# Side-chain swaps in a minibinder against a DUF488 domain-containing protein

The target is a DUF488 domain-containing protein: MDIRIKRVYDAPSPDDGTRIFVDRLWPRGISKERLAADLWLKGVTPSTELRTWFHKDKERFDEFRKHYLAELAMAGSDMETLRSEAEKGRITLLTAAKDEERNHVVVLKDYLLAAHPKTKRS

The starting minibinder is: SKELEKIVKKFAREALSFEGLSKTQRYGLEGILNHADLITLEPMKLALKRSQRSLKELKKDGKISKKGAKAYKKIHKAFRKAIKEMKKVEKKNQ

Modelled complex:
């Protein structure tokens, strides 16, 4: 499973594979052509409740991670779509998030990698 | 805490035994099992909320069978039982 993360402001590359936008809101100042997303999967984004809670205290990334992982476990058809694309080949998750290390997309990538049946042994 | 982790694992294993699970439900429950050490009371409540929303969306879109909807309802009942147990553990530890 080959999962990459890019900011929406970085130039698209032929090497990105399937480009999947995973923010709730459209990025400011970015045209559809420039974003070049193949899919926009709002159903895998953090809930409004969780986003509001995290926005108030961004130093709580570890707690945000726990909450978001639990939401992802119960995500619906958009998670099915995302997992299917990741199994087909490389995907690049697109976000406008400024903090490249402490954002929801890092958590989403970790969830996808950890939930793969063949890579987990009990 | 190890006690909460045990409750989460028990929930996930029980729910994985239910008939009529979709691939998405199976992946989700396996995800909960794999992250049981990180999942505490509030994350479990959010997971239940997300699962309830997912069922509503599937019904609205006509993308769920009667059997699939029953599986969701069984999962939701198991969630509520686990959350109740976790609440007792957290109260006891205060």
């Amino acid at each position: 499973m080959d999962i990459r993360i890019k900011r929406v402001y970085d130039a698209p590359s032929p090497d990105d594979g399937t480009r999947i936008f995973v923010d709730r809101l459209w990025p400011r100042g970015i045209s559809k052509e420039r974003l070049a997303a193949d899919l926009w999967l709002k159903g895998v984004t953090p809930s409004t409740e969780l986003r509001t809670w995290f926005h108030k205290d961004k130093e709580r990334f570890d707690e945000f991670r726990k909450h978001y992982l639990a939401e992802l476990a119960m995500a619906g058809s958009d998670m099915e779509t995302l997992r299917s694309e990741a199994e087909k080949g490389r995907i690049t998750l697109l976000t406008a998030a400024k903090d490249e290390e402490r954002n929801h997309v890092v958590v989403l990538k970790d969830y996808l990698l950890a939930a793969h049946p063949k890579t987990k042994r009990s | 805490s190890k006690e909460l982790e045990k409750i989460v694992k028990k929930f996930a294993r029980e729910a994985l035994s239910f008939e009529g699970l979709s691939k998405t439900q199976r992946y989700g429950l396996e995800g909960i099992l794999n992250h049981a050490d990180l999942i505490t009371l509030e994350p479990m409540k959010l997971a239940l909320k997300r699962s309830q929303r997912s069922l509503k969306e599937l019904k609205k879109d006509g993308k769920i069978s009667k059997k699939g909807a029953k599986a969701y309802k069984k999962i939701h009942k198991a969630f509520r039982k686990a959350i109740k147990e976790m609440k007792k553990v957290e109260k006891k530890n205060q």

Every structure and outcome here comes from computational prediction, and none from an experiment.

## 1. T24N+S54N

Does T24N+S54N hurt binding? No, it is predicted to help, and this variant becomes the incumbent, the design that later swaps build on. Binder Asn24 keeps threonine's contact with target Glu80 and adds a hydrogen bond to the backbone of target Ala75. Binder Ser54 bonds to the target backbone at Met74 and Gly76, whereas Asn54 reaches only Met74. The added bond may explain the gain, but neither swap is tested alone.

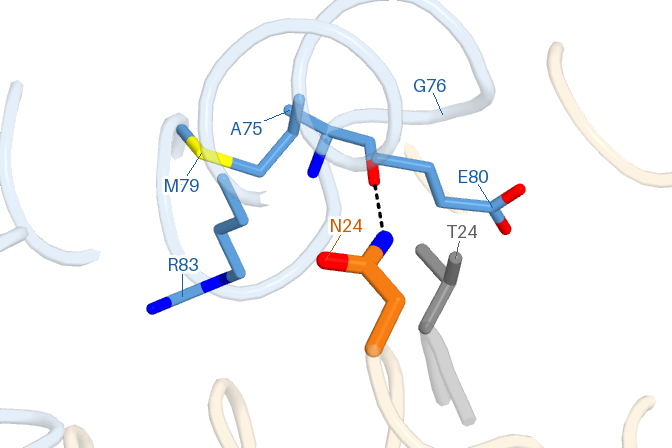
T24N, with the old side chain in gray, the new in orange, and target Ala75, Gly76, Met79, Glu80 and Arg83 in blue. Dashes in these pictures mark polar contacts in a single prediction; a bond that most other predictions lack is treated as absent in the text.

## 2. N24Y+L38S

How would you characterise N24Y+L38S? Predicted binding is severely impaired. In the incumbent, Asn24 bonds to the target backbone and Leu38 rests against target Lys66. The variant cannot be placed reliably, so the bulky tyrosine, the loss of leucine's nonpolar surface, or both could be responsible.

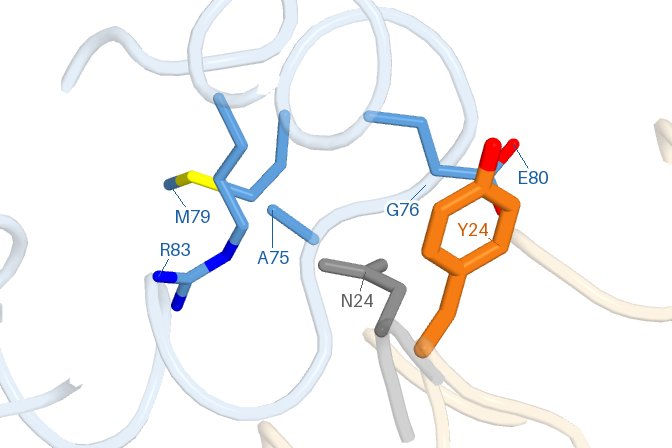
N24Y, laid onto the earlier design's pose, near target Ala75, Glu80 and Arg83.

## 3. Y27A+N54S

Does Y27A+N54S cost us anything? Yes, a great deal of predicted binding, and no dependable complex emerges. Alanine removes the binder's Tyr27 ring, which lies against target Arg83. Since the starting design tolerates Ser54, suspicion falls on the missing ring, though this step does not isolate it.

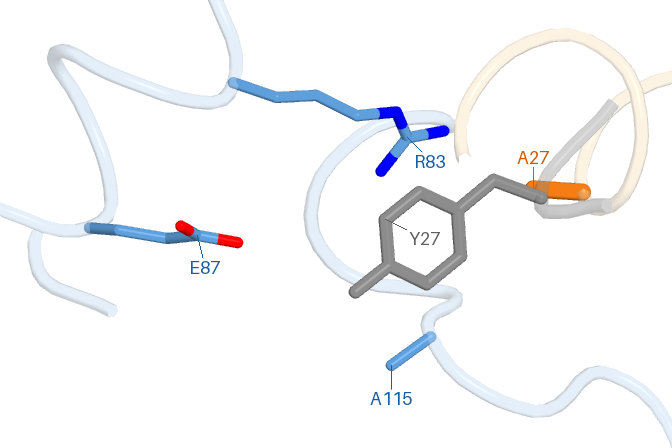
Y27A with target Arg83, Glu87 and Ala115.

## 4. S51N

Is S51N a gain or a loss, in your view? Seemingly a large loss, as modelled. Serine and asparagine at binder position 51 both touch target Met74, so the contacts do not explain the drop. Perhaps a larger polar group fits poorly beside the methionine.

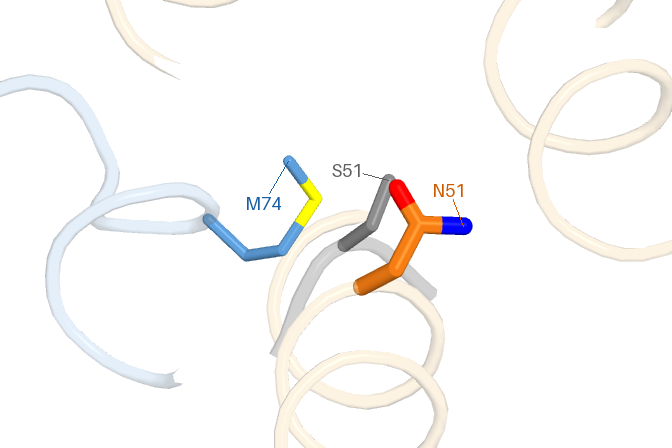
S51N beside target Met74.

## 5. L29Y+E42K

Would L29Y+E42K help or hurt the interaction? It is predicted to hurt badly, leaving the binder's placement uncertain. The incumbent's Leu29 makes a hydrophobic contact with target Met74, while its Glu42 only grazes target His67. One swap adds bulk and a hydroxyl, the other reverses a charge, and we cannot separate their effects.

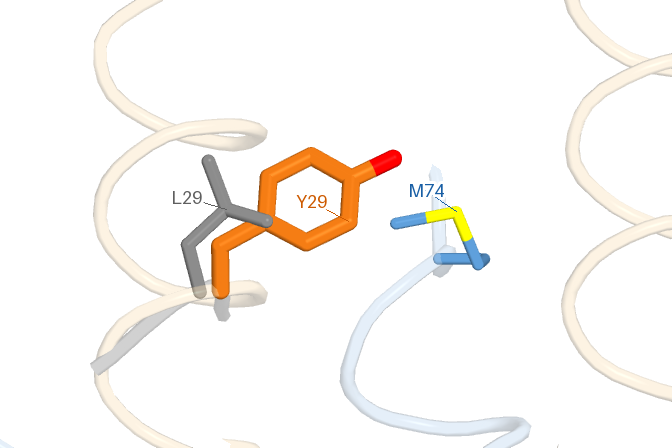
L29Y beside target Met74.

## 6. L29F

Up, down or flat: where does L29F take predicted binding? Down. Binder Phe29 still meets target Met74, but binder Leu38 loses target Lys66 and binder Leu46 loses target Glu71. Accommodating a rigid ring may shift the helices enough to loosen contacts elsewhere.

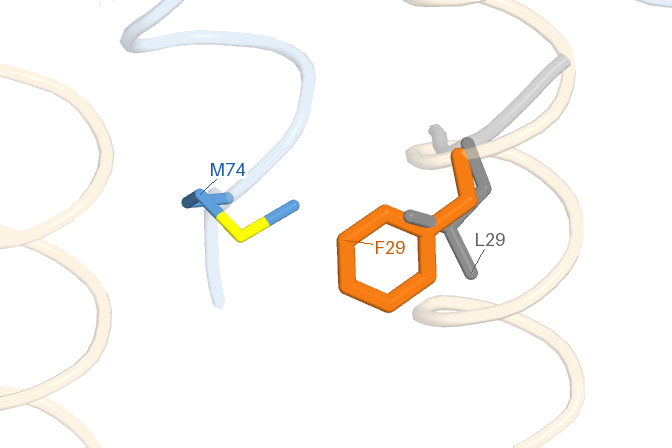
L29F beside target Met74.

## 7. S51G+N54F

Does S51G+N54F hurt binding? Yes, heavily in the prediction, which offers no trustworthy arrangement of the pair. Glycine removes the binder's Ser51 side chain from beside target Met74, and phenylalanine cannot replace the hydrogen bond from binder Asn54 to that residue's backbone. Either loss could matter.

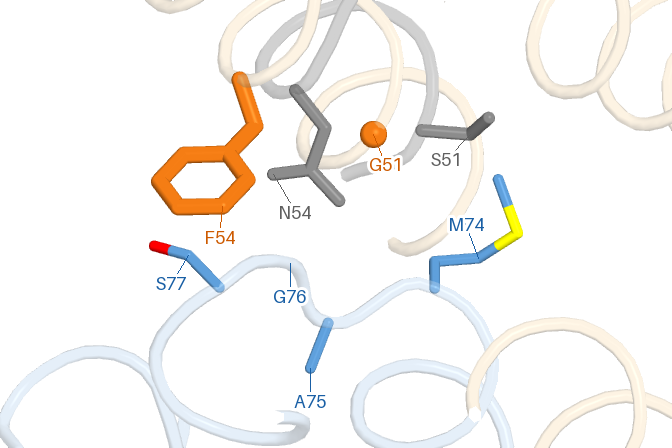
S51G+N54F with target Met74, Ala75, Gly76 and Ser77.

## 8. P43G

How would you describe the outcome of P43G? Predicted binding is greatly improved, and we have a new incumbent. Binder Pro43 presses against target Lys66 and His67, whereas glycine only brushes target His67 and Ala70. The preceding binder loop now engages: its Ile39 meets target Ala70 and its Thr40 hydrogen-bonds to target His67, although binder His35 leaves target Leu69. Removing the proline ring plausibly lets that loop settle closer.

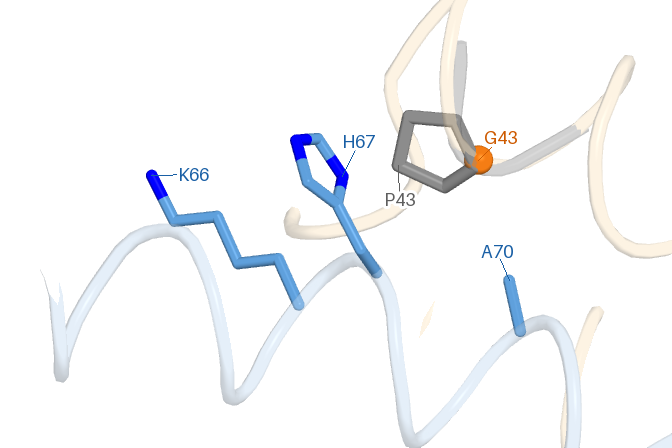
P43G with target Lys66, His67 and Ala70.

## 9. N34D+L38V

Is there a price for N34D+L38V? No, predicted binding holds, but without a gain the incumbent stays. Binder Asp34 sits against target Pro117, which asparagine only skims, and binder Val38 preserves leucine's contact with target Lys66. A smaller nonpolar side chain seems adequate there, at least in this pairing.

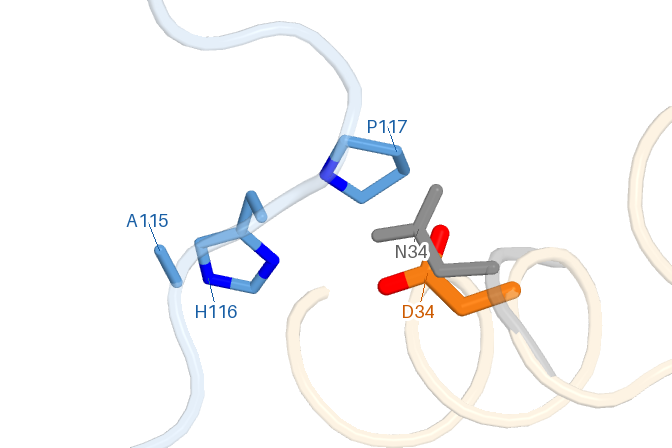
N34D with target Ala115, His116 and Pro117.

## 10. G43L

Would you call G43L a gain or a loss? A large computed loss, with no reliable bound structure. Binder Gly43 lies close to target His67 and Ala70, where leucine probably finds no room. Glycine outperforms both proline and leucine, which suggests that smallness is what counts.

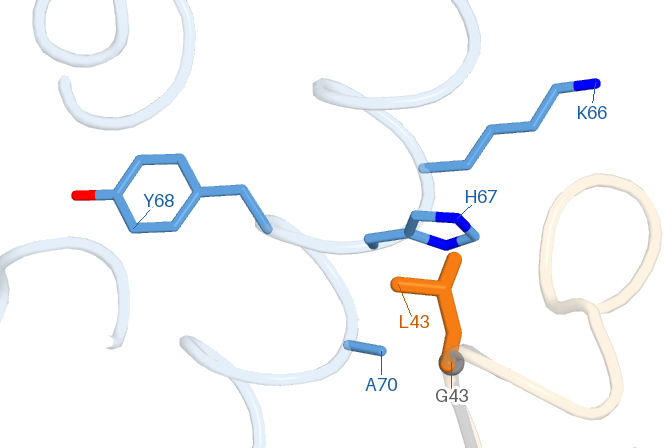
G43L, laid onto the earlier design's pose, near target Lys66, His67, Tyr68 and Ala70.

## 11. F79L

Would F79L help or hurt? Neither, really, according to the prediction, so the binder keeps Phe79. Leucine scarcely reaches target Met74, which the ring contacts directly. Binder Leu29 also loses that methionine while binder Phe11 picks it up, so the hydrophobic cluster may compensate by rearranging.

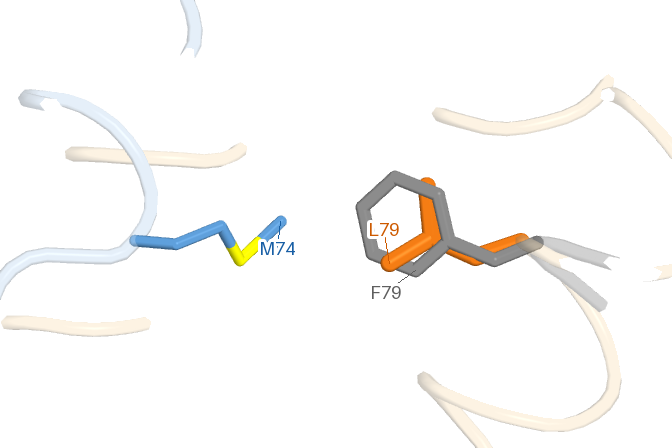
F79L beside target Met74.

## 12. N34I

Does N34I send binding up, down or flat? Flat, as computed, and the swap is not kept. Binder position 34 trades glancing contacts with target Pro117 and Lys118 for an equally faint one with target Ala114. Binder Tyr27 gains target Tyr111, while binder Thr40 fits less snugly against target His67. Tolerance of both aspartate and isoleucine suggests a peripheral position.

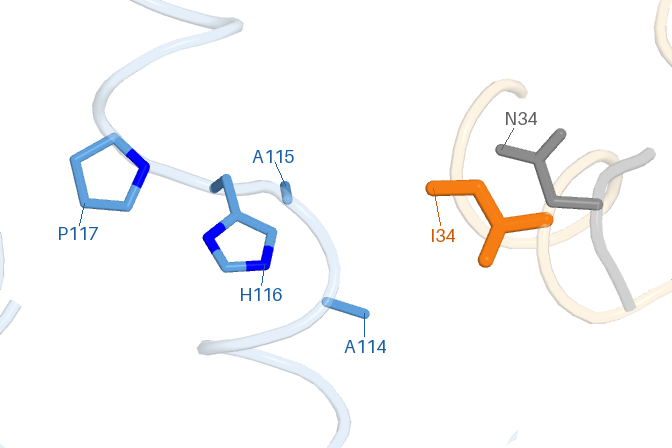
N34I with target Ala114, Ala115, His116 and Pro117.

## 13. G28L

Does G28L harm binding? Yes, the predicted damage is large, and the binder finds no convincing placement. Its Gly28 lightly touches target Ala73, Met74 and Tyr111. Sparse contacts can look like spare room, but here they probably mark surfaces too close together to admit leucine.

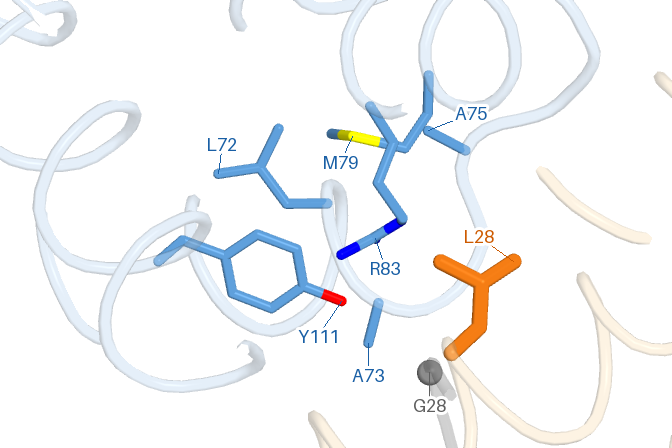
G28L with target Leu72, Ala73, Met79 and Tyr111.

## 14. N24Y

What do you make of N24Y alone? Predicted binding is impaired. The incumbent's Asn24 hydrogen-bonds to the target backbone at Ala75 and Gly76. Tyrosine keeps contact with target Glu80 and adds Arg83, but forfeits those bonds. Extra surface apparently cannot replace a short, well-placed amide.

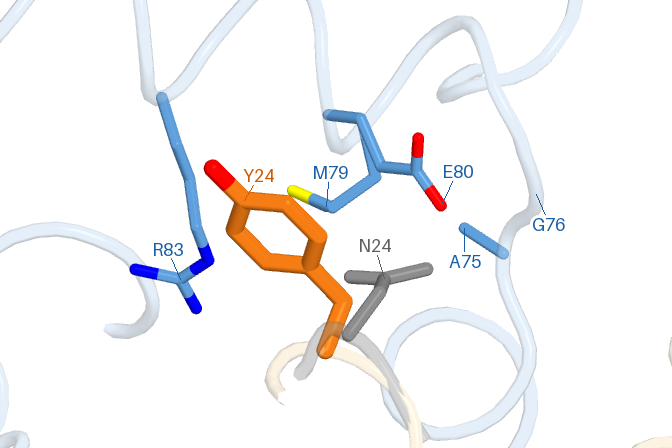
N24Y with target Ala75, Gly76, Glu80 and Arg83.

## 15. D37E

Does D37E cost us any binding? No, modelled binding holds, and the incumbent remains. Neither acid at binder position 37 makes a lasting contact with the target, which likely explains the indifference. Binder Ile39 loses target Ala70 without evident penalty.

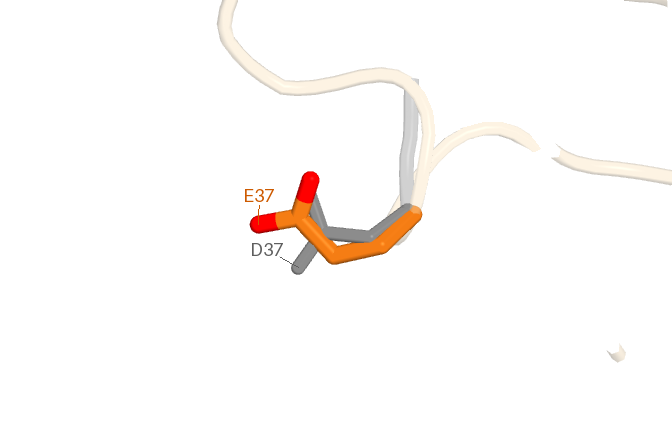
D37E, with no target residue close enough to be drawn.

## 16. G31F

Is G31F a gain or a loss, would you say? Seemingly a gain in predicted binding, and it becomes the incumbent. Binder Gly31 hardly reaches target Pro117, whereas Phe31 nestles against target Leu69, Tyr111, Ala114 and Ala115. Binder Tyr27 also gains target Pro117, and binder Ala47 gains target Met74. This glycine appears to face an unfilled hydrophobic patch that suits an aromatic ring.

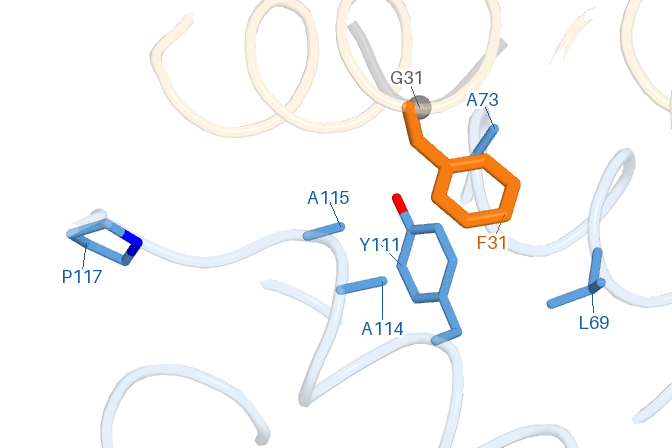
G31F with target Leu69, Tyr111, Ala114, Ala115 and Pro117.

## What does this target want?

The best design carries T24N+G31F+P43G+S54N and is predicted to bind far better than the start, with a confidently modelled interface: SKELEKIVKKFAREALSFEGLSKNQRYGLEFILNHADLITLEGMKLALKRSQRNLKELKKDGKISKKGAKAYKKIHKAFRKAIKEMKKVEKKNQ

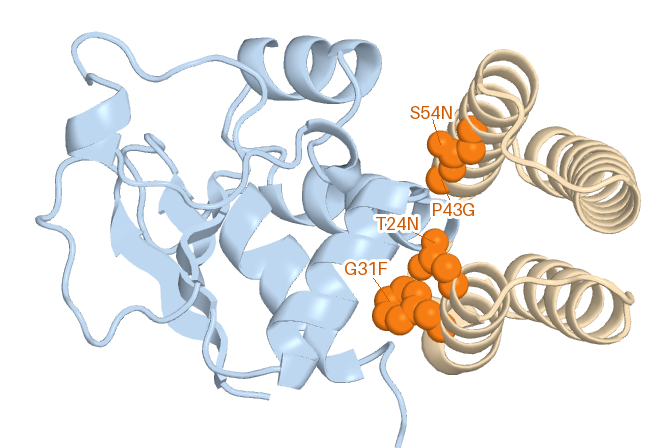
The final complex, with the target pale blue, the binder pale orange, and side chains that differ from the start as orange spheres.

The predictions favor enclosing target Met74 with the binder's nonpolar Leu29, Ala47 and Phe79 and its small Ser51. They favor binder aromatics at 31, against the target patch around Leu69 and Tyr111, and probably at 27, against target Arg83.

They also favor short polar side chains facing the target backbone from Met74 to Gly76, supplied here by binder Asn24 and Asn54. Binder Thr40 hydrogen-bonds to target His67. Binder Lys49 and Arg50 form salt bridges with target Glu49 and Glu71 respectively, though no swap tests them.

On the binder, the predictions argue against bulk at Gly28 and Gly43, a ring at 24 or 29, and asparagine at 51, while positions 34 and 37 tolerate the swaps tried. They favor keeping glycine where the surfaces seem already to meet, and adding hydrophobic bulk where the target has room to receive it.